# Mutations in a minibinder against RuvC

The target is the bacterial crossover junction endodeoxyribonuclease RuvC.

Target sequence: MIVLGIDPGTVVTGYGLIKLEDNLVRPIHFGVIRMKSKSHLHTRLKKIYDELTKIIQANKPEAVALEGVFYSRNVKTALHIGHARGAAILAAENYGIHVHEYSPRQVKQAVTGKGAASKEQVQLMTQRLLHMSDPPTPLDTSDALAIAICHLIKTEKCIRF

Starting binder: SDDAFIDTLIPAYFGHRDLAYKASQASGGDPKLAERLLKKVVKSGAKAVAALIKEGKKNGVKEEFNQFALDLLNEFKKYAAELLQEVKNQ

Structure prediction before any mutation:
């Protein structure tokens, strides 16, 4: 079973692929999609969609895990995250892949046991759960892997790391 | 070291989740048996965390990792309670 985790953003979108095989979880591929902050929003959304489509075609994940909507006092930031999420959802939908959403609190609680965990605590636990020699960087990649791990913890009865 | 603490804690946490799931299945849908079996698994988890924290303190493990172990124990207790409730709902 392969899961694609996505941390959406219009400047940086993080992605992480993990595999569950024989109840053992391991990373396959992870990274970021970087956009030029000065480019038009439409161009950035197209790049997110195109790059995620390539990742989906190459890896054929059985599920997509996406960070859900969270409260933001900045309406512009919330709209930009919503646009990036829409691009990610469409990329998955074109391949009939079910999209699962998890709140930031759900992700933190699943990975660290604490819904209010720091980003550094999430990064450390993601590194250890996946047996990575170095922390996954940048943080957007770590967040994407954590979202995918959260999906497995919530949907699979027997998993080992 | 802090690394050794974490590398012990993670397999123990997921191992106890597996034991709790298996205990709930072994109950055969009997809530009283499930509760008895799950209490034993929870006690085993609590003893493991207590032993790990005691050893971590001897080895100078940061207090935040001791708290992290306690947070995971609480999540495990919640998971065991959910399994028991699922048996009761059958």
């Amino acid at each position: 079973m392969i899961v694609l985790g996505i941390d959406p953003g219009t400047v940086v979108t993080g992605y992480g692929l993990i595999k569950l095989e024989d109840n053992l979880v391991r990373p396959i591929h992870f990274g970021v999609i970087r956009m030029k902050s000065k480019s038009h929003l439409h161009t950035r959304l197209k790049k997110i969609y195109d790059e995620l489509t390539k990742i989906i075609q190459a890896n054929k994940p059985e599920a997509v895990a996406l960070e859900g909507v969270f409260y933001s006092r900045n309406v512009k930031t919330a709209l930009h995250i919503g646009h990036a999420r829409g691009a990610a959802i469409l990329a998955a939908e074109n391949y009939g892949i079910h999209v699962h959403e998890y709140s930031p609190r759900q992700v933190k609680q699943a990975v660290t046991g604490k819904g209010a965990a720091s980003k550094e605590q999430v990064q450390l636990m993601t590194q250890r759960l996946l047996h990575m020699s170095d922390p996954p960087t940048p943080l957007d990649t770590s967040d994407a892997l954590a979202i995918a791990i959260c999906h497995l913890i919530k949907t699979e009865k027997c998993i080992r790391f | 070291s802090d690394d050794a603490f974490i590398d012990t804690l993670i397999p123990a946490y997921f191992g106890h989740r597996d034991l709790a799931y298996k205990a709930s299945q072994a109950s055969g849908g009997d809530p009283k048996l499930a509760e008895r079996l799950l209490k034993k698994v929870v006690k085993s988890g609590a003893k493991a965390v207590a032993a790990l924290i005691k050893e971590g303190k001897k080895n100078g493990v940061k207090e935040e990792f001791n708290q992290f172990a306690l947070d995971l124990l609480n999540e495990f207790k919640k998971y065991a309670a959910e399994l028991l409730q699922e048996v009761k709902n059958q």

Every structure and binding outcome described here is computed, not measured.

## Phenylalanine in place of Leu72

What does phenylalanine do at binder position 72, in helix 3? Computed binding goes up, and the mutation is kept. Leucine only grazes RuvC's Thr112 and Gly113, whereas the ring rests against both, plus Val111 and Met125, probably filling spare room. Elsewhere, binder Ile6 and Asp71 gain contacts, while Asp3 loses its salt bridge to target Arg128.

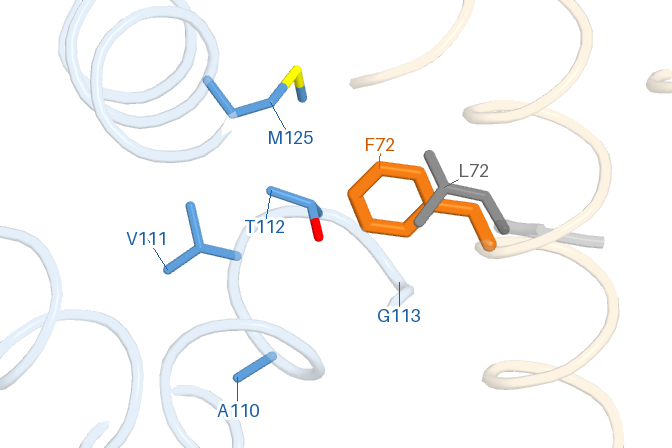
Phenylalanine (orange) in place of Leu72 (gray), with target Val111, Thr112, Gly113 and Met125 in blue. In every panel, a dashed line is a polar contact in that particular model; the discussion ignores those that don't recur across predictions.

## Serine in place of Lys78

Does serine at binder position 78 matter? Computed binding holds about level, so lysine stays. This helix 3 lysine merely brushes target Gln109 and serine makes no lasting contact, suggesting there is little to lose.

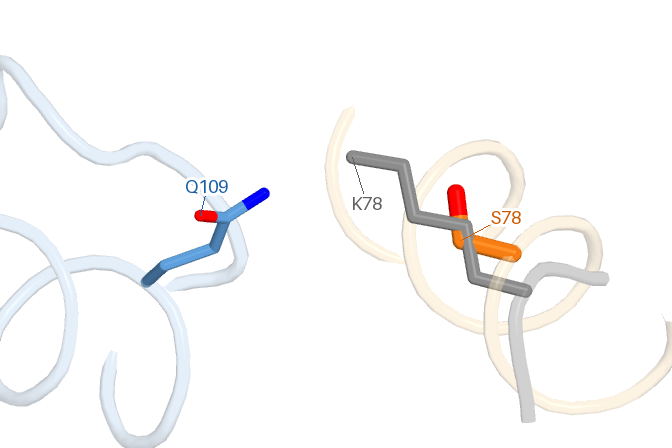
Serine in place of Lys78, with target Gln109.

## Aspartate in place of Tyr21, glutamate in place of Tyr79

What if both binder tyrosines become acids? Computed binding goes down sharply, and the pair is dropped. Tyr21 in helix 1 lies against RuvC's Lys157 and Cys158, while Tyr79 in helix 3 hydrogen-bonds to that lysine's backbone. The new design cannot be placed reliably, so losing these contacts is only a plausible cause.

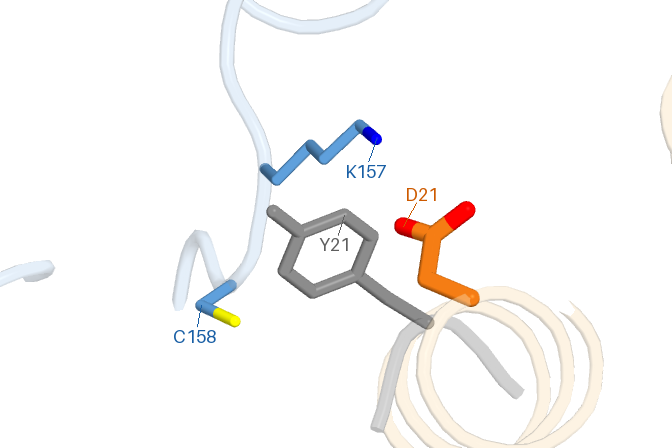
Aspartate in place of Tyr21, with target Lys157 and Cys158.

## Glutamate in place of Asp71

How does a longer acid fare at binder position 71? Computed binding hardly moves, and aspartate remains. From helix 3, both acids touch target Gly113. Only aspartate also meets target Lys114, a contact that seems dispensable.

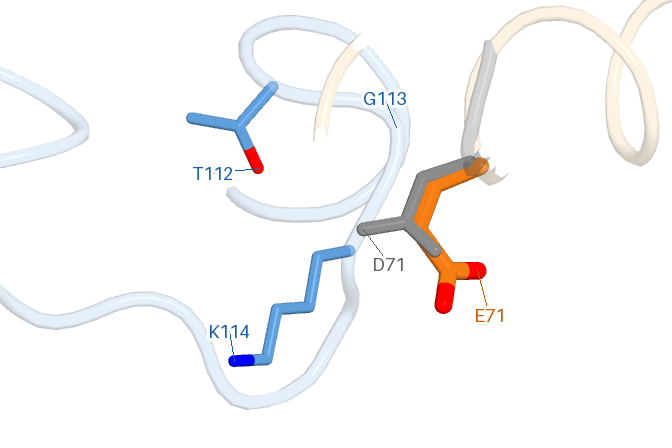
Glutamate in place of Asp71, with target Gly113 and Lys114.

## Tyrosine in place of Ile10, histidine in place of Asp71

What follows from these rings at binder positions 10 and 71? Computed binding falls steeply, and neither is kept. Ile10 in helix 1 nestles among RuvC's Met125, Arg128 and Leu129, where tyrosine may be too bulky. No dependable complex emerges to confirm this, and replacing the acid beside target Gly113 and Lys114 could contribute.

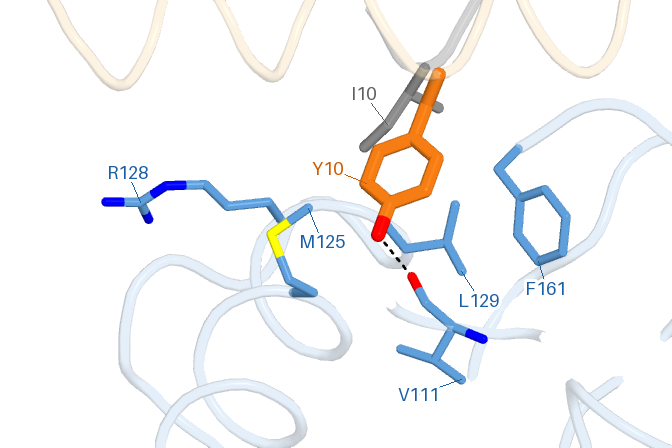
Tyrosine in place of Ile10, with target Met125, Arg128 and Leu129.

## Asparagine in place of Asp3, methionine in place of Phe68

How does the binder respond to Asn3 and Met68 together? Computed binding goes up greatly, making this the best design so far. In helix 3, Phe68 has been touching target Gln121; methionine instead meets target Thr112 and Met125, perhaps because a flexible chain fits more easily. Binder Glu64 gains a hydrogen bond to Gln121. Position 3, in helix 1, touches target Arg128 either way, though neither mutation can claim sole credit.

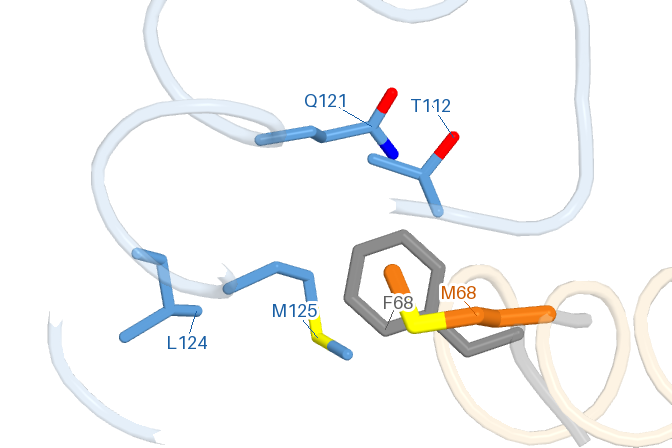
Methionine in place of Phe68, with target Thr112, Gln121 and Met125.

## Lysine in place of Asn66, phenylalanine in place of Met68

What if the binder regains Phe68 alongside Lys66? Computed binding goes down, and both are set aside. The ring retains contact with RuvC's Met125 but trades Thr112 for Gln121. Position 66, also in helix 3, has no stable target contact in either form, making position 68 the likelier cause.

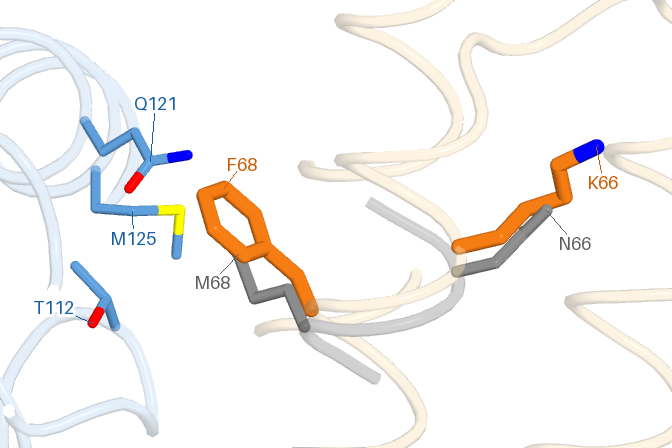
Phenylalanine in place of Met68 and lysine in place of Asn66, with target Thr112, Gln121 and Met125.

## Glutamate in place of Asn3

Does glutamate at binder position 3 make a difference? Computed binding is essentially unchanged, so asparagine stays. Both lean on target Arg128, and the added charge forms no salt bridge.

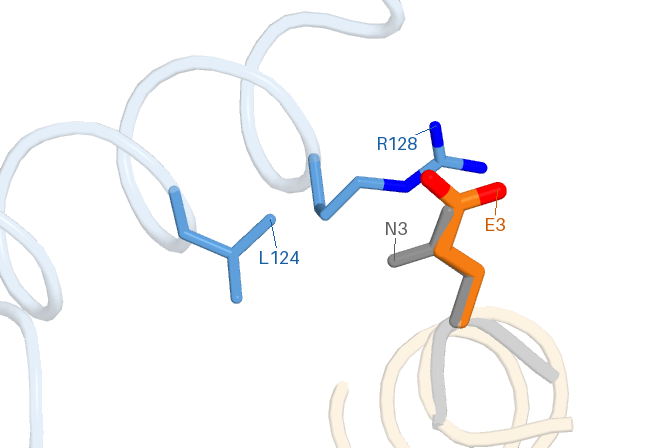
Glutamate in place of Asn3, with target Leu124 and Arg128.

## Tyrosine in place of Met68

What about tyrosine alone at binder position 68? It sends computed binding far down, and methionine is retained. Contact shifts from RuvC's Thr112 and Met125 to Gln121, which loses its hydrogen bond with binder Glu64. Binder Ile6 also parts from target Leu124. As with phenylalanine, a rigid ring seems to fit poorly.

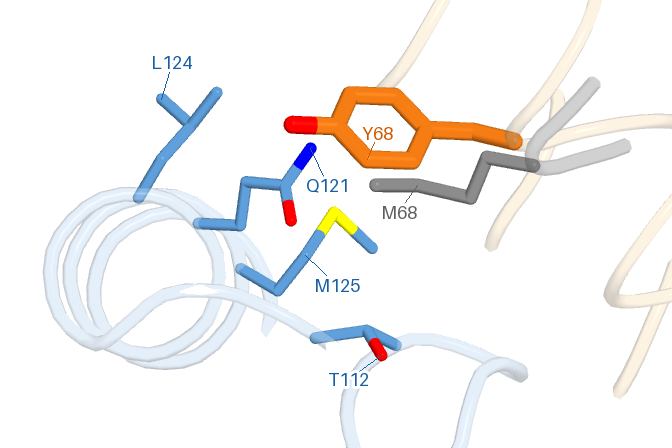
Tyrosine in place of Met68, with target Thr112, Gln121 and Met125.

## Tryptophan in place of Asp18, serine in place of Glu75

What comes of Trp18 and Ser75 in the binder? Computed binding goes down, and neither carries forward. In helix 1, tryptophan still touches RuvC's Cys158 but lacks aspartate's hydrogen bond to the Ile159 backbone. In helix 3, serine loses the hydrogen bond to target Gln109 and only skims it and Gly113, probably for lack of reach. Binder Glu64 and Met68 also lose contacts, so the cause is unresolved.

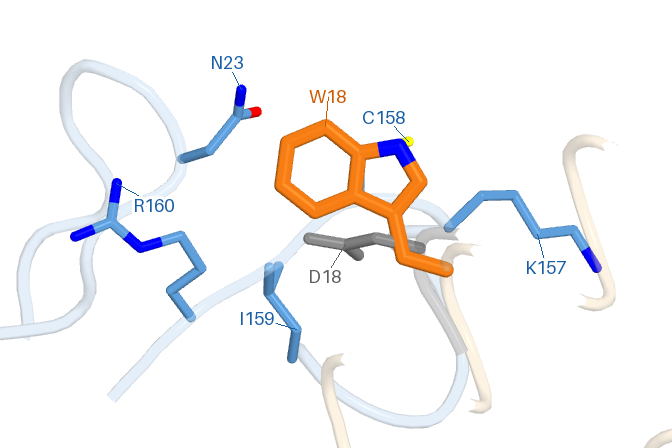
Tryptophan in place of Asp18, with target Cys158 and Ile159.

## Lysine in place of Arg17

What changes with lysine at binder position 17, in helix 1? Computed binding stays about the same, and arginine remains. The hydrogen bond to target Ile153's backbone disappears, as does binder Glu86's salt bridge with target Lys157. Neither appears essential here.

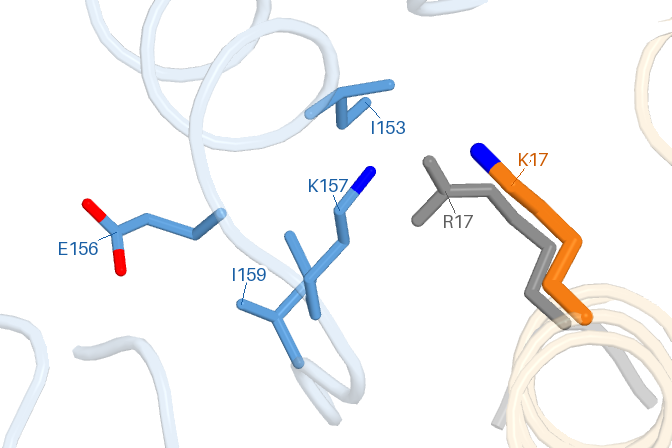
Lysine in place of Arg17, with target Ile153 and Lys157.

## Glutamate in place of Arg17, valine in place of Leu83

How do Glu17 and Val83 affect the binder? Computed binding drops heavily, and both are discarded. With no trustworthy complex, one guess is that an acid, unlike arginine or lysine, is repelled by backbone oxygens around target Ile153. Leu83 in helix 3 only brushes target Lys157, but its replacement may also matter.

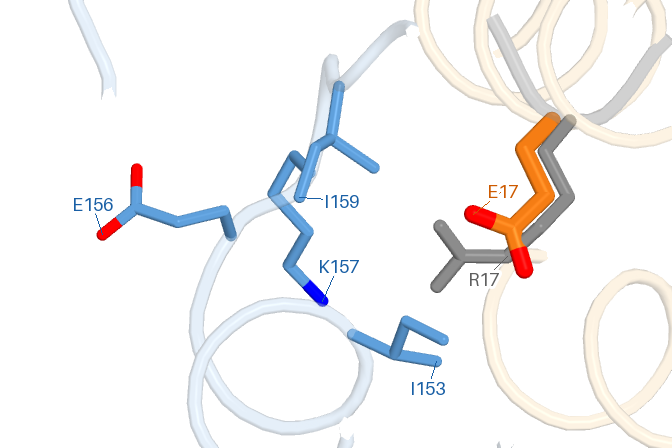
Glutamate in place of Arg17, overlaid on the earlier design's pose, with target Ile153 and Glu156.

## Threonine in place of Asp18, leucine in place of Phe76

Where do Thr18 and Leu76 take the binder? Computed binding goes up, and this becomes the best design so far. Threonine stays against RuvC's Cys158 but gives up the backbone hydrogen bond to Ile159. Neither residue at position 76, in helix 3, steadily touches the target. The contacts do not explain the gain.

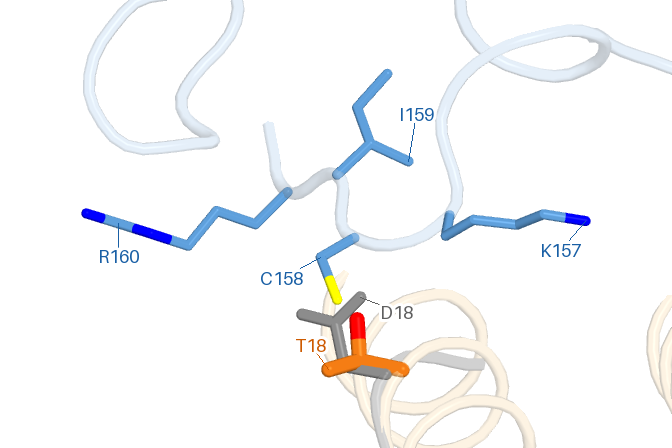
Threonine in place of Asp18, with target Cys158 and Ile159.

## Glutamate in place of Thr18

What does glutamate do at binder position 18? Computed binding shows little change, so threonine stays. Glutamate keeps the contact with RuvC's Cys158 and adds a salt bridge to Arg160. The cost of drawing charges out of water may offset their attraction.

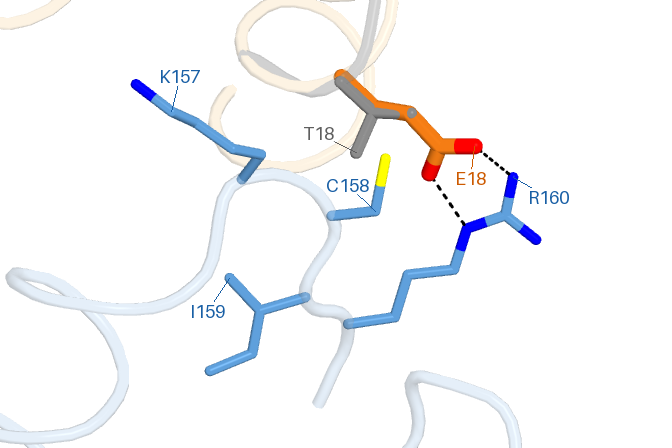
Glutamate in place of Thr18, with target Cys158 and Arg160.

## Phenylalanine in place of Arg17, leucine in place of Tyr79

What happens with Phe17 and Leu79 in the binder? Computed binding goes down a long way, and the pair is rejected. Arg17 now hydrogen-bonds to the backbone of RuvC's Ile153 and Glu156, which a phenylalanine side chain cannot do, while Tyr79 lightly touches target Lys157. The new design's placement is uncertain, and either mutation could be responsible.

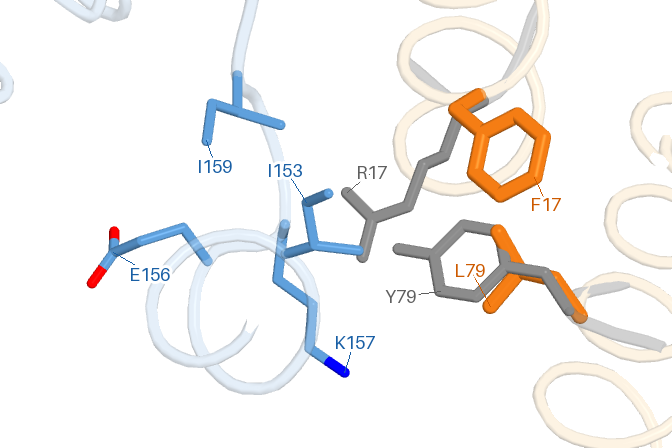
Phenylalanine in place of Arg17 and leucine in place of Tyr79, overlaid on the earlier design's pose, with target Ile153, Glu156 and Lys157.

## What RuvC wants from a binder

The best design overall carries Asn3, Thr18, Met68, Phe72 and Leu76. Its computed binding is far above the start's, and its interface is confidently predicted.

Final sequence: SDNAFIDTLIPAYFGHRTLAYKASQASGGDPKLAERLLKKVVKSGAKAVAALIKEGKKNGVKEEFNQMALDFLNELKKYAAELLQEVKNQ

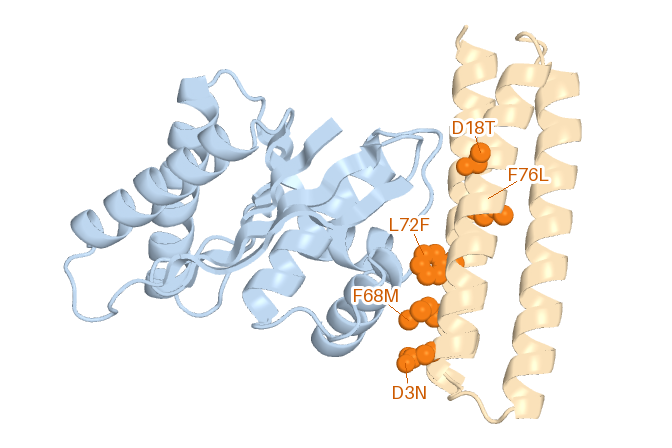
The final complex, with RuvC pale blue, the binder pale orange and side chains that differ from the start as orange spheres.

The predictions favor a hydrophobic face built from binder helices 1 and 3. Flexible Met68 and aromatic Phe72 cover target Thr112 and Met125. Aliphatic Ile6 and Ile10 meet the target helix bearing Met125 and Arg128, while Phe14, never varied, lies against target Leu129, Ile153, Ile159 and Phe161.

Around that face, the favored binders have glutamates at 64 and 75 reaching target Gln121 and Gln109, a positive side chain at 17, and tyrosines at 21 and 79, though much of this rests on contacts and paired mutations. Binder positions 3, 18, 71 and 78 tolerate the polar swaps tried singly, and an added salt bridge need not raise computed binding.

The predictions most clearly disfavor tyrosine at 68. Paired mutations also caution against phenylalanine there, large rings at 10 or 18, a short side chain at 75, an acid or ring at 17, and replacing the tyrosines at 21 and 79.